# Reshaping a nanobody against TsaE, swap by swap

An acidic aspartate sits on a helix of the target, with three consecutive residues of a nanobody's CDR2 loop gathered around it. That target is TsaE from Bacteroidota, a protein involved in the threonylcarbamoyladenosine modification of tRNA.

Target sequence: MVYEIKSIETLDKFAQSLIEEWGDKRIFALEGPMGAGKTTIINSICRHLQCMDNVSSPTFAIINVYRTKEQGNIYHFDLYRLKNADELLATGALEYFDSGSWCFIEWPEIADNLLPDDTVWIKIRVLEDDTRRLEVQLKAGNCQKTM

Starting nanobody: QVQLQESGGGLVQAGGSLTLSCAVSGLTFSDYYMGWFRQAPGKEREFVAAILSRGGSTYYTDSVKGRFTISRDNAKNTVFLQMNSLKPEDTAVYYCAAISKKYAEAIYSSSGYDYWGQGTQVTVSS

Folding the sequences together gives this model.
């Protein structure tokens, strides 16, 4: 699936579409260069999940926990500072993935082998006109979704 | 006493399907992640698939992605491996294994799993 974000309106439509079309999944990995807008995109998704907390990148904390009105907790990971997947494992990450709660992961590449195969992978490219092009697919496995 | 008992193996033609089952007793099933490993003749036991205790998060080796599906039924203490589009290279003894989620440092490594079944033979003919 491919989406384009050009404005606040198209960002909001992306967030809504992601929840409607991919909301049977819980783990979302956002791959993109610095400044691609990963935290901004996560914030928009969290608003559609009725998040009650301010969303910011957990670069030093590794994991932020947000509350929602009716969707349970949201776990927001930032793996930028991790050296390897073992450092993520040491945080107890498997328990977060197993929790049934929403998980949003920035800089997921270093921990690819720890992310479940039912992870939704969002690859963000910044185009020459500053449009963000988002390619959304399952990390691996049996998904052949069309849209 | 912990017991893991695989079933559903057998002979199948290439392109065919099999469902493996593993009945688990003697442990609190919801406290364990479950895995499938396989061992072909002359090879080491290799990781195939794993599923976390709530049943939503799954892991697969690259060669089976898109063809195999792991699932679990916590009410029946059973884990399954649905194998589709089988290939001759899938021929192996398949083992069910359990790892405590409290000690799961390496979900992909056979050395991390505490309990093992006796295995079931899967043979894929060309």
């Amino acid at each position: 699936m491919v989406y384009e974000i050009k404005s606040i309106e198209t960002l909001d439509k992306f967030a809504q579409s992601l929840i409607e079309e991919w909301g049977d999944k819980r783990i979302f990995a956002l791959e993109g260069p610095m400044g691609a807008g990963k935290t901004t995109i996560i914030n928009s998704i969290c608003r559609h999940l009725q998040c009650m907390d301010n969303v910011s990148s957990p670069t030093f904390a590794i994991i932020n926990v947000y509350r929602t009105k009716e969707q349970g907790n949201i776990y927001h990971f930032d793996l930028y500072r991790l050296k390897n997947a073992d450092e993520l494992l040491a945080t107890g990450a498997l328990e977060y993935f197993d929790s049934g709660s929403w998980c949003f992961i920035e800089w997921p590449e270093i921990a690819d082998n720890l992310l479940p195969d039912d992870t939704v992978w969002i690859k963000i490219r910044v185009l020459e006109d500053d449009t963000r092009r988002l390619e959304v697919q399952l990390k691996a496995g049996n998904c052949q979704k069309t849209m | 006493q912990v017991q893991l008992q695989e079933s559903g193996g057998g002979l199948v033609q290439a392109g065919g399907s099999l469902t493996l089952s593993c009945a688990v007793s003697g442990l609190t099933f919801s406290d364990y992640y479950m895995g499938w490993f396989r061992q072909a003749p002359g090879k080491e036991r290799e990781f195939v698939a794993a599923i976390l205790s709530r049943g939503g998060s799954t892991y697969y080796t690259d060669s089976v992605k898109g063809r195999f599906t792991i699932s679990r039924d916590n009410a029946k203490n059973t884990v399954f491996l649905q194998m589709n589009s089988l290939k001759p290279e899938d021929t192996a003894v398949y083992y069910c294994a359990a790892i405590s989620k409290k000690y799961a440092e390496a979900i992909y490594s056979s050395s991390g799993y505490d309990y093992w079944g006796q295995g079931t033979q899967v043979t894929v003919s060309s």

Numbering runs sequentially along each chain, with no antibody scheme. The aspartate is the target's Asp98, met by the binder's Leu52, Ser53 and Arg54. Nearby, the binder's Tyr33 contacts the target's Leu94 and Glu95, while binder residues 57 to 60, Lys65 and Tyr108 mostly engage the target's stretch from Asn113 to Asp117.

Every structure and outcome here is computed, not measured. Each trial alters the working design, meaning the best binder so far, and is compared with it.

## Trial 1: G56K

Q: If you try G56K in CDR2, what do you expect for binding?

A: A large predicted improvement. Gly56 only grazes the target's Asp118, whereas Lys56 rests against the target's Asp98 and Gly100 and hydrogen-bonds to Asp98 through its backbone. The binder's Ser57 gains bonds to Asp98 and its Leu52 reaches the target's Leu94, though Ser53 gives up a bond. Positive charge may suit this acidic patch, but the lysine forms no salt bridge. G56K joins the working design.

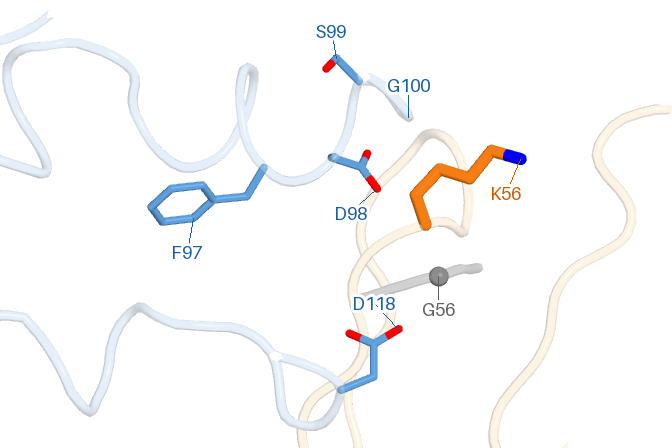
G56K near the target's Asp98, Gly100 and Asp118, with the old side chain gray, the new one orange and target residues blue. Each close-up shows one of several predicted models, with close polar atoms joined by dashes; the text follows the consensus of the predictions, so the two can differ.

## Trial 2: R54K and S110M

Q: Would the variant with R54K and S110M outcompete the working design?

A: Plausibly not; the prediction has them evenly matched. Lys54 keeps the arginine's backbone hydrogen bond and packing with the target's Asp98, as suits a similar long, positive side chain. Position 110 in CDR3 has no lasting target contact as serine or methionine. Neither swap is kept.

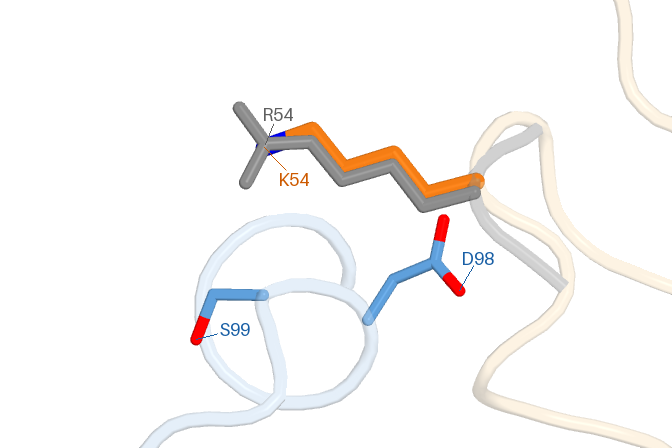
R54K beside the target's Asp98 and Ser99.

## Trial 3: L52Y

Q: True or false: L52Y weakens predicted binding.

A: True, and greatly. Leu52 in CDR2 nestles against the target's Leu94 and Asp98. With tyrosine, no reliable binding arrangement emerges, perhaps because a rigid ring crowds a spot that fits leucine. Leu52 stays.

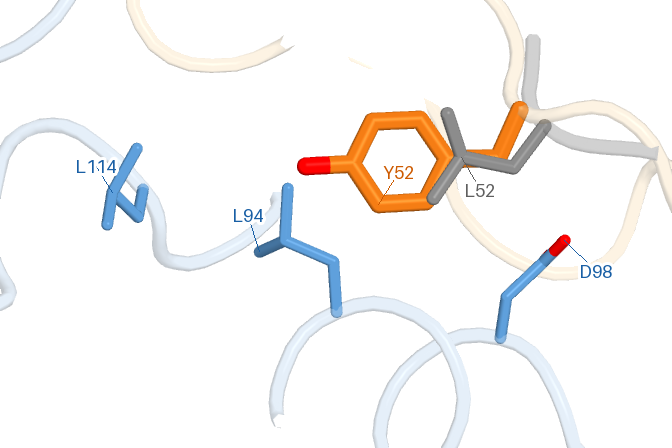
L52Y with the target's Leu94, Asp98 and Leu114.

## Trial 4: Y59H

Q: What would you anticipate from Y59H in CDR2?

A: A steep predicted decline. Tyr59 lies across the target's Leu114, Leu115 and Pro116 and hydrogen-bonds to the Leu114 backbone. Histidine is shorter and more polar, so it probably struggles to do both jobs, and the modelled complex becomes uncertain. Tyr59 stays.

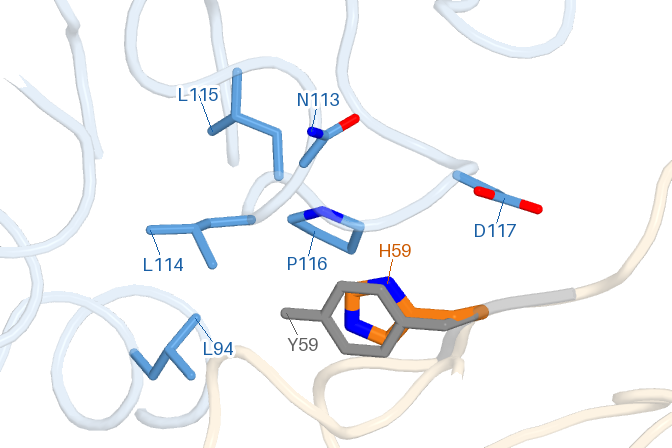
Y59H beside the target's Leu114, Leu115 and Pro116.

## Trial 5: Y33F

Q: Would Y33F, in CDR1, beat the working design for the target?

A: No, it is predicted to lose. Removing the hydroxyl removes Tyr33's hydrogen bond to the target's Glu95, and Phe33 merely brushes the target's Leu94. The binder's Lys101 also loses its salt bridge to Glu95, so the hydroxyl may help organize this polar corner. The swap is dropped.

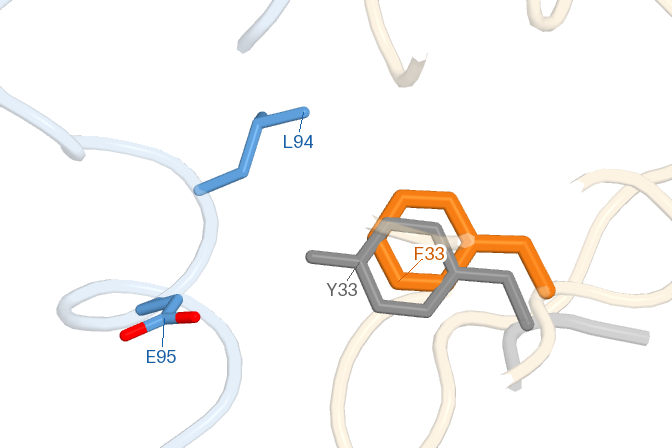
Y33F with the target's Leu94 and Glu95.

## Trial 6: L52F and Y59W

Q: True or false: with L52F and Y59W, the binder is expected to hold the target less well.

A: True, far less well. The model cannot place this variant with confidence. Both swaps add bulk, one against the target's Leu94 and Asp98, the other along its Leu114 to Pro116 stretch. Crowding at either spot could be responsible, and neither swap is kept.

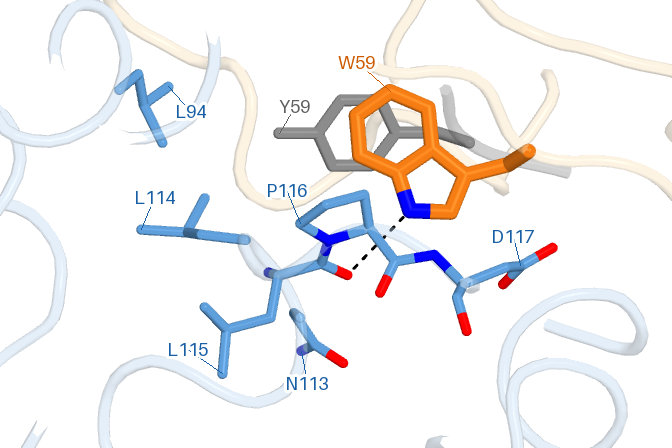
Y59W beside the target's Leu114, Leu115 and Pro116.

## Trial 7: Y33E and S110D

Q: If you try Y33E with S110D, how should binding respond?

A: With a large predicted drop, and no dependable docking. Glu33 replaces a hydrogen-bond donor to the target's Glu95 with a like charge, while Asp110 adds another acid at a position that had no stable contact. Repulsion from the acidic site is plausible, though the two effects cannot be separated. Both are discarded.

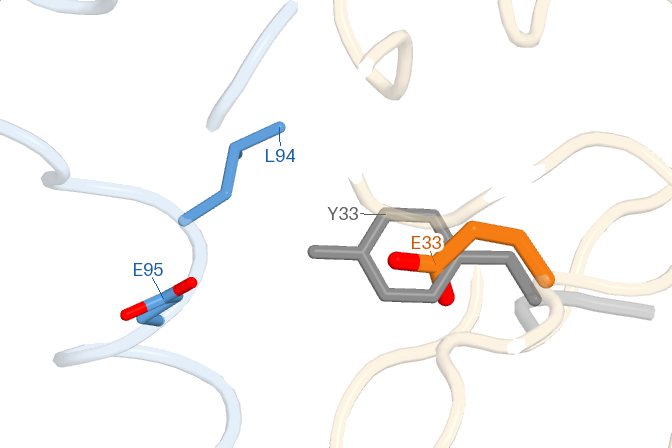
Y33E with the target's Leu94 and Glu95.

## Trial 8: R54L and K101T

Q: Would R54L plus K101T outcompete the working design?

A: No, it is predicted to lose badly. Arg54 sits against the target's Asp98, and Lys101 in CDR3 forms a salt bridge with the target's Glu95. Threonine cannot make that bridge, and removing both positive charges may be why no convincing complex appears. The working design stands.

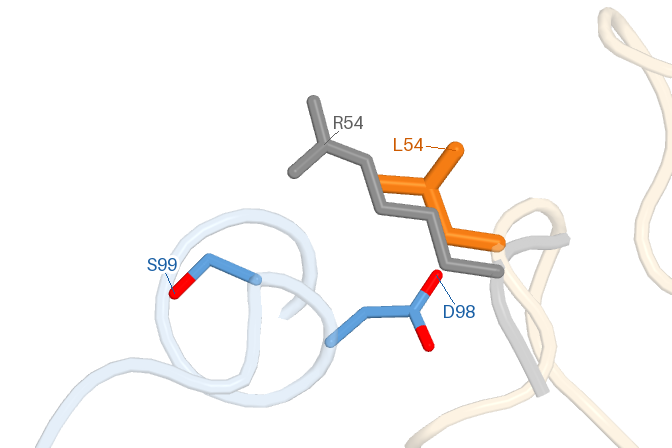
R54L beside the target's Asp98 and Ser99.

## Trial 9: L52M and Y59L

Q: True or false: L52M with Y59L lowers predicted affinity.

A: True. Flexible Met52 keeps leucine's contacts with the target's Leu94 and Asp98, but Leu59 touches only the target's Leu114 and has no hydroxyl for its backbone. The binder shifts: its Tyr33, Ser53 and Arg54 gain contacts with the target's Glu95, while Ser57 loses its hold on the target's Phe97, Asp98 and Pro116. The pair is set aside.

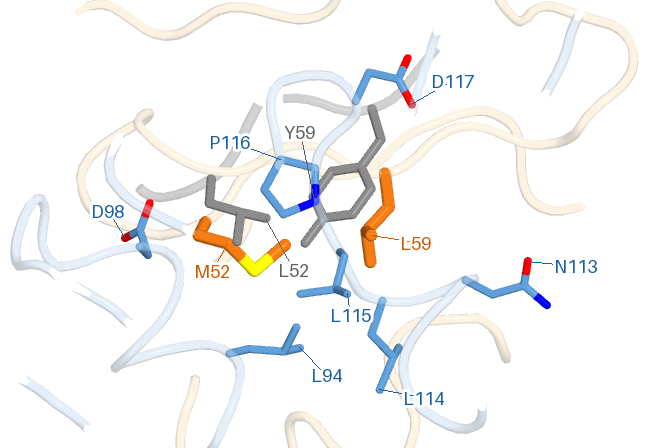
Y59L and L52M with the target's Leu94, Asp98, Leu114 and Pro116.

## Trial 10: L52D and R54M

Q: What outcome would you expect from L52D and R54M together?

A: A sharp predicted decline, with no trustworthy placement. Asp52 puts an acid where leucine met the target's Leu94 and Asp98, and Met54 removes a positive charge beside that same aspartate. Either change could make CDR2 a poorer partner for it. Neither carries forward.

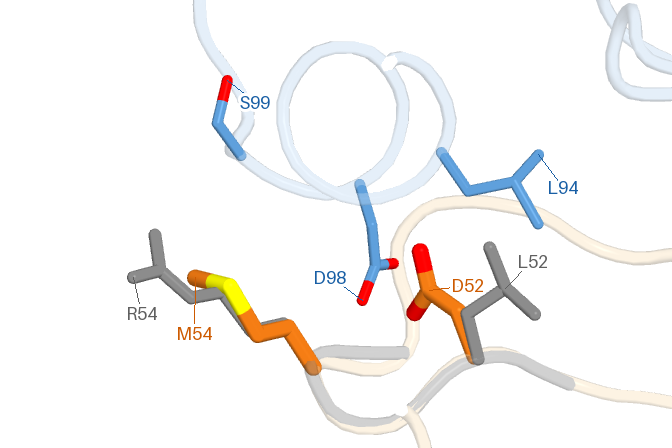
R54M and L52D, laid onto the earlier design's pose, with the target's Leu94, Asp98 and Ser99.

## Trial 11: Y59L

Q: Would Y59L alone outcompete the working design?

A: No, the prediction puts it far behind. Leu59 again keeps only its packing on the target's Leu114, and the binder moves. Its Ser53 regains a bond to the target's Asp98, but Lys56 leaves that residue and Tyr33 loses its bond to the target's Glu95. Trial 9 fares less badly, so Met52 seems to cushion this swap. Tyr59 stays.

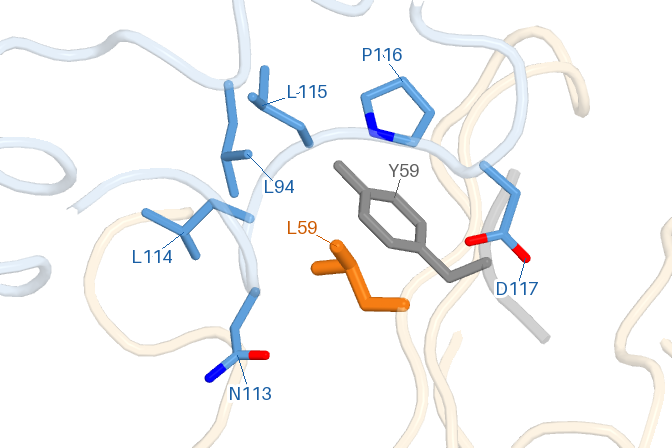
Y59L beside the target's Leu114, Leu115 and Pro116.

## Trial 12: T58R and A106G

Q: True or false: T58R with A106G weakens predicted binding.

A: False; predicted binding is much stronger. Arg58 in CDR2 keeps threonine's backbone-to-backbone hydrogen bond with the target's Asp117. Gly106 in CDR3 just skims the target's Leu89, where alanine had no regular contact. These small differences do not explain the gain. Added charge near the acidic loop or a more flexible CDR3 might, and both swaps enter the working design.

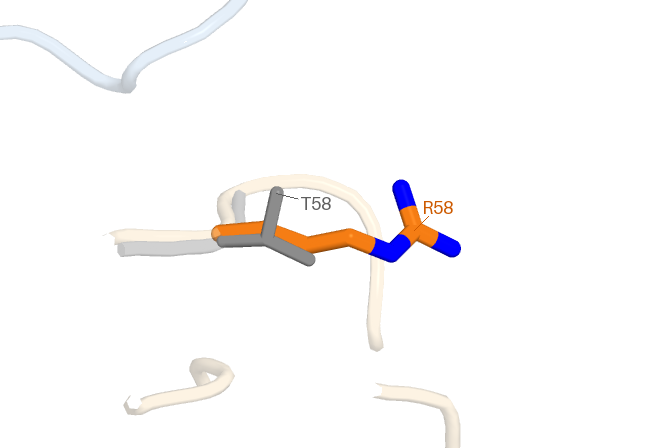
T58R, with no target residue close enough to be drawn.

## Trial 13: Y33R and Y59V

Q: If you try Y33R with Y59V, what happens to binding?

A: It is predicted to fall steeply. Arg33 trades tyrosine's hydrogen bond and packing for a salt bridge with the target's Glu95. Little Val59 loses the target's Leu114 to Pro116 stretch and only brushes its Leu94. The binder repositions, gaining some contacts on the helical side but losing Ser57's grip on the target's Phe97 and Pro116, and Arg58's bond to its Asp117. The new bridge apparently cannot compensate, and both swaps go.

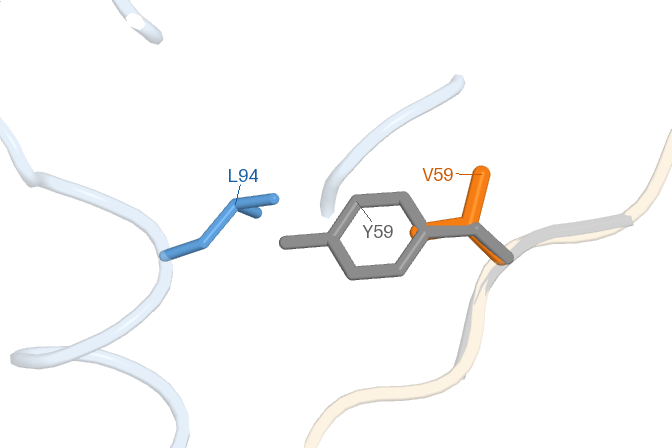
Y59V near the target's Leu94, with the old binder laid onto the new pose.

## Trial 14: Y59H

Q: Would Y59H outcompete the working design now that it carries Arg58 and Gly106?

A: No, it is predicted to lose, though less heavily than in trial 4. His59 retains only the contact with the target's Pro116. The binder's Ser57 loses backbone partners at the target's Phe97 and Asp98, and its Tyr60 loses a bond to the target's Asp117. This suggests that Tyr59 also steadies its neighbors, and it stays.

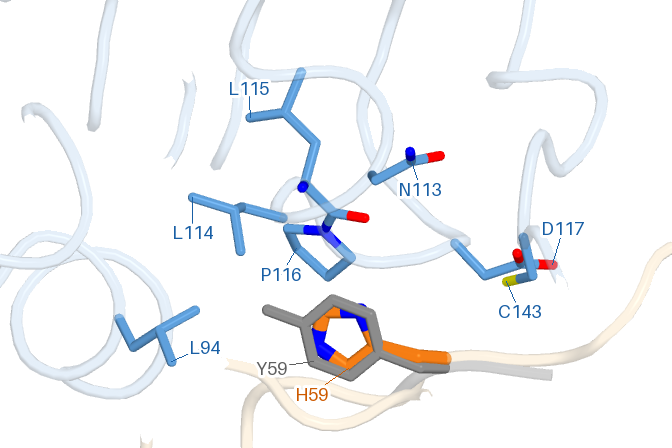
Y59H with the target's Asn113 to Asp117 stretch and Cys143.

## Trial 15: R54H and Y103P

Q: True or false: with R54H and Y103P, predicted binding gets worse.

A: False; it improves. His54 keeps the backbone bond and packing with the target's Asp98, though it lets go of Ser99. Pro103 in CDR3 sets its nonpolar ring against the target's Leu94, where tyrosine had no consistent contact.

The binder resettles. Its Tyr33 and Ser53 gain contacts with Asp98, and Leu52 moves from the target's Leu94 to Phe97. Tyr33's bond to the target's Glu95 and Lys56's bond to Asp98 disappear. Proline's packing may help, but the credit belongs to the pair, and both join the working design.

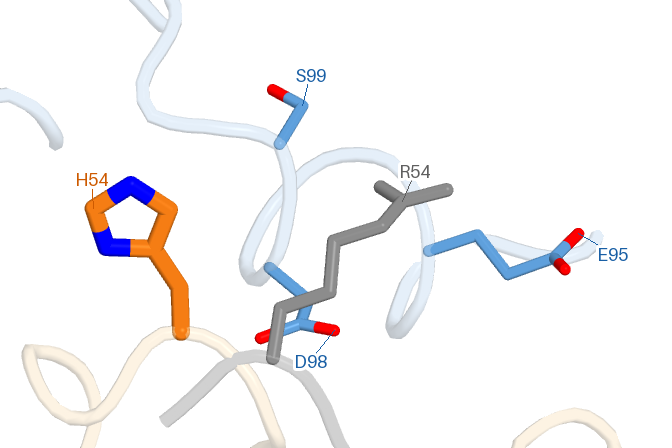
R54H with the target's Glu95, Asp98 and Ser99.

## Trial 16: L52F and K101Q

Q: What would you anticipate from L52F combined with K101Q?

A: A large predicted decline, leaving no credible binding arrangement. Leu52 now fits against the target's Phe97 and Asp98, and Lys101 forms a salt bridge with that aspartate. Phenylalanine may crowd the first spot, and neutral glutamine cannot supply the bridge. Neither is adopted.

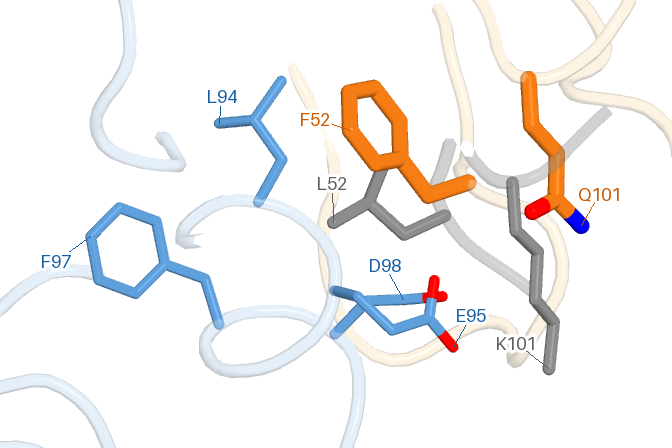
L52F and K101Q with the target's Leu94, Glu95, Phe97 and Asp98.

## Trial 17: H54S and Y108S

Q: Would H54S with Y108S outcompete the working design?

A: No, it is expected to lose. Ser54 keeps histidine's contacts with the target's Asp98 and adds hydrogen bonds, but the binder's Lys101 loses its salt bridge there. In CDR3, Tyr108 leans on the target's Asn113 and bonds to its backbone, while short Ser108 does neither. The extra bonds seem not to cover these losses, so both swaps are dropped.

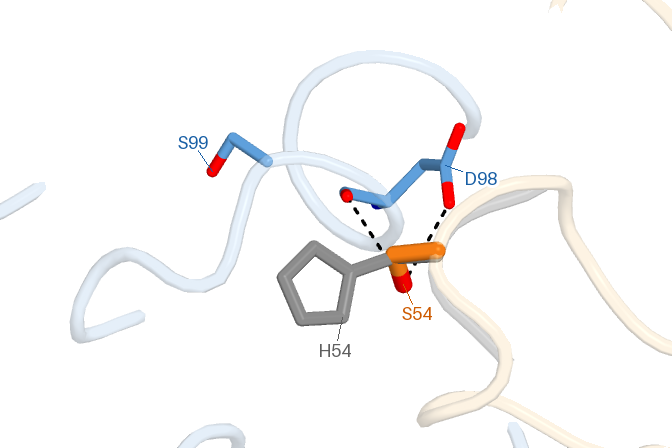
H54S beside the target's Asp98 and Ser99.

## Trial 18: H54S and P103G

Q: True or false: H54S with P103G reduces predicted affinity.

A: True, by a wide margin. Ser54 again adds bonds to the target's Asp98, and Lys101's bridge again vanishes, hinting that serine competes with it. Gly103 gives up proline's contact with the target's Leu94, and the binder's Lys102 leaves the target's Glu95. A looser CDR3 could explain the steeper fall, though neither swap is tested alone. Neither is kept.

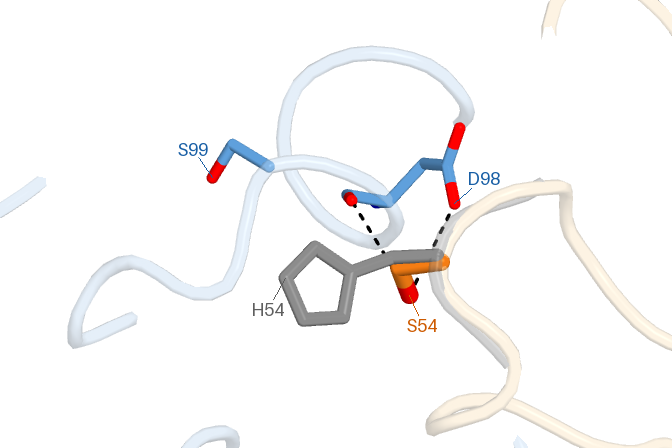
H54S with the target's Asp98 and Ser99.

## The final design

The best design overall comes from trial 15 and carries R54H, G56K, T58R, Y103P and A106G. Its modelled interface is confident, and it is predicted to bind far better than the starting nanobody.

Final sequence: QVQLQESGGGLVQAGGSLTLSCAVSGLTFSDYYMGWFRQAPGKEREFVAAILSHGKSRYYTDSVKGRFTISRDNAKNTVFLQMNSLKPEDTAVYYCAAISKKPAEGIYSSSGYDYWGQGTQVTVSS

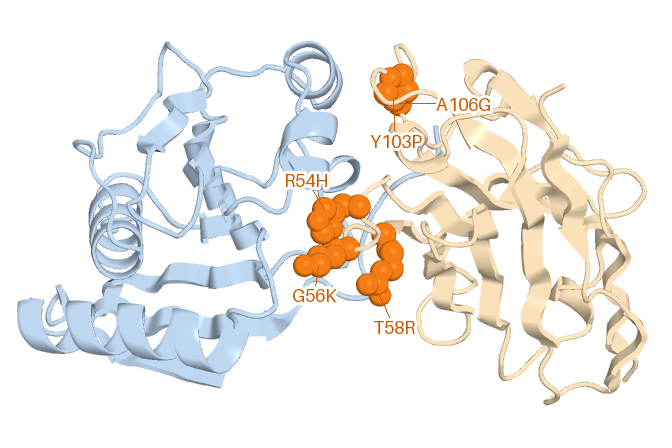
The final complex, with the target pale blue, the binder pale orange and side chains that differ from the start as orange spheres.

## What this target wants from a binder

The predictions favor a binder that surrounds the target's Asp98. That means leucine at 52 for packing, serine at 53 for hydrogen bonds and lysine at 101 for a salt bridge. Position 54 bonds through its backbone and accepts arginine, lysine or histidine in the combinations tried. Lysine at 56 is the one swap with a predicted gain on its own, although its direct contacts fade in the final model.

Along the target's Asn113 to Asp118 stretch, the predictions favor tyrosine at 59, whose ring covers Leu114 to Pro116 while it bonds to the backbone. The binder's Ser57 and Tyr108 add backbone-directed hydrogen bonds. Its Arg58, Tyr60 and Lys65 hold the target's Asp117, and Arg58 ends up forming a salt bridge with Asp118.

Beside the target's Leu94, the predictions favor tyrosine at 33 and proline at 103, though proline's benefit, like that of Arg58 and Gly106, is seen only as part of a pair.

They argue against aromatic rings at 52, replacing Tyr59 or Tyr33, losing the charge at 101, and adding acids opposite this already acidic surface. Several of those warnings also rest on paired swaps.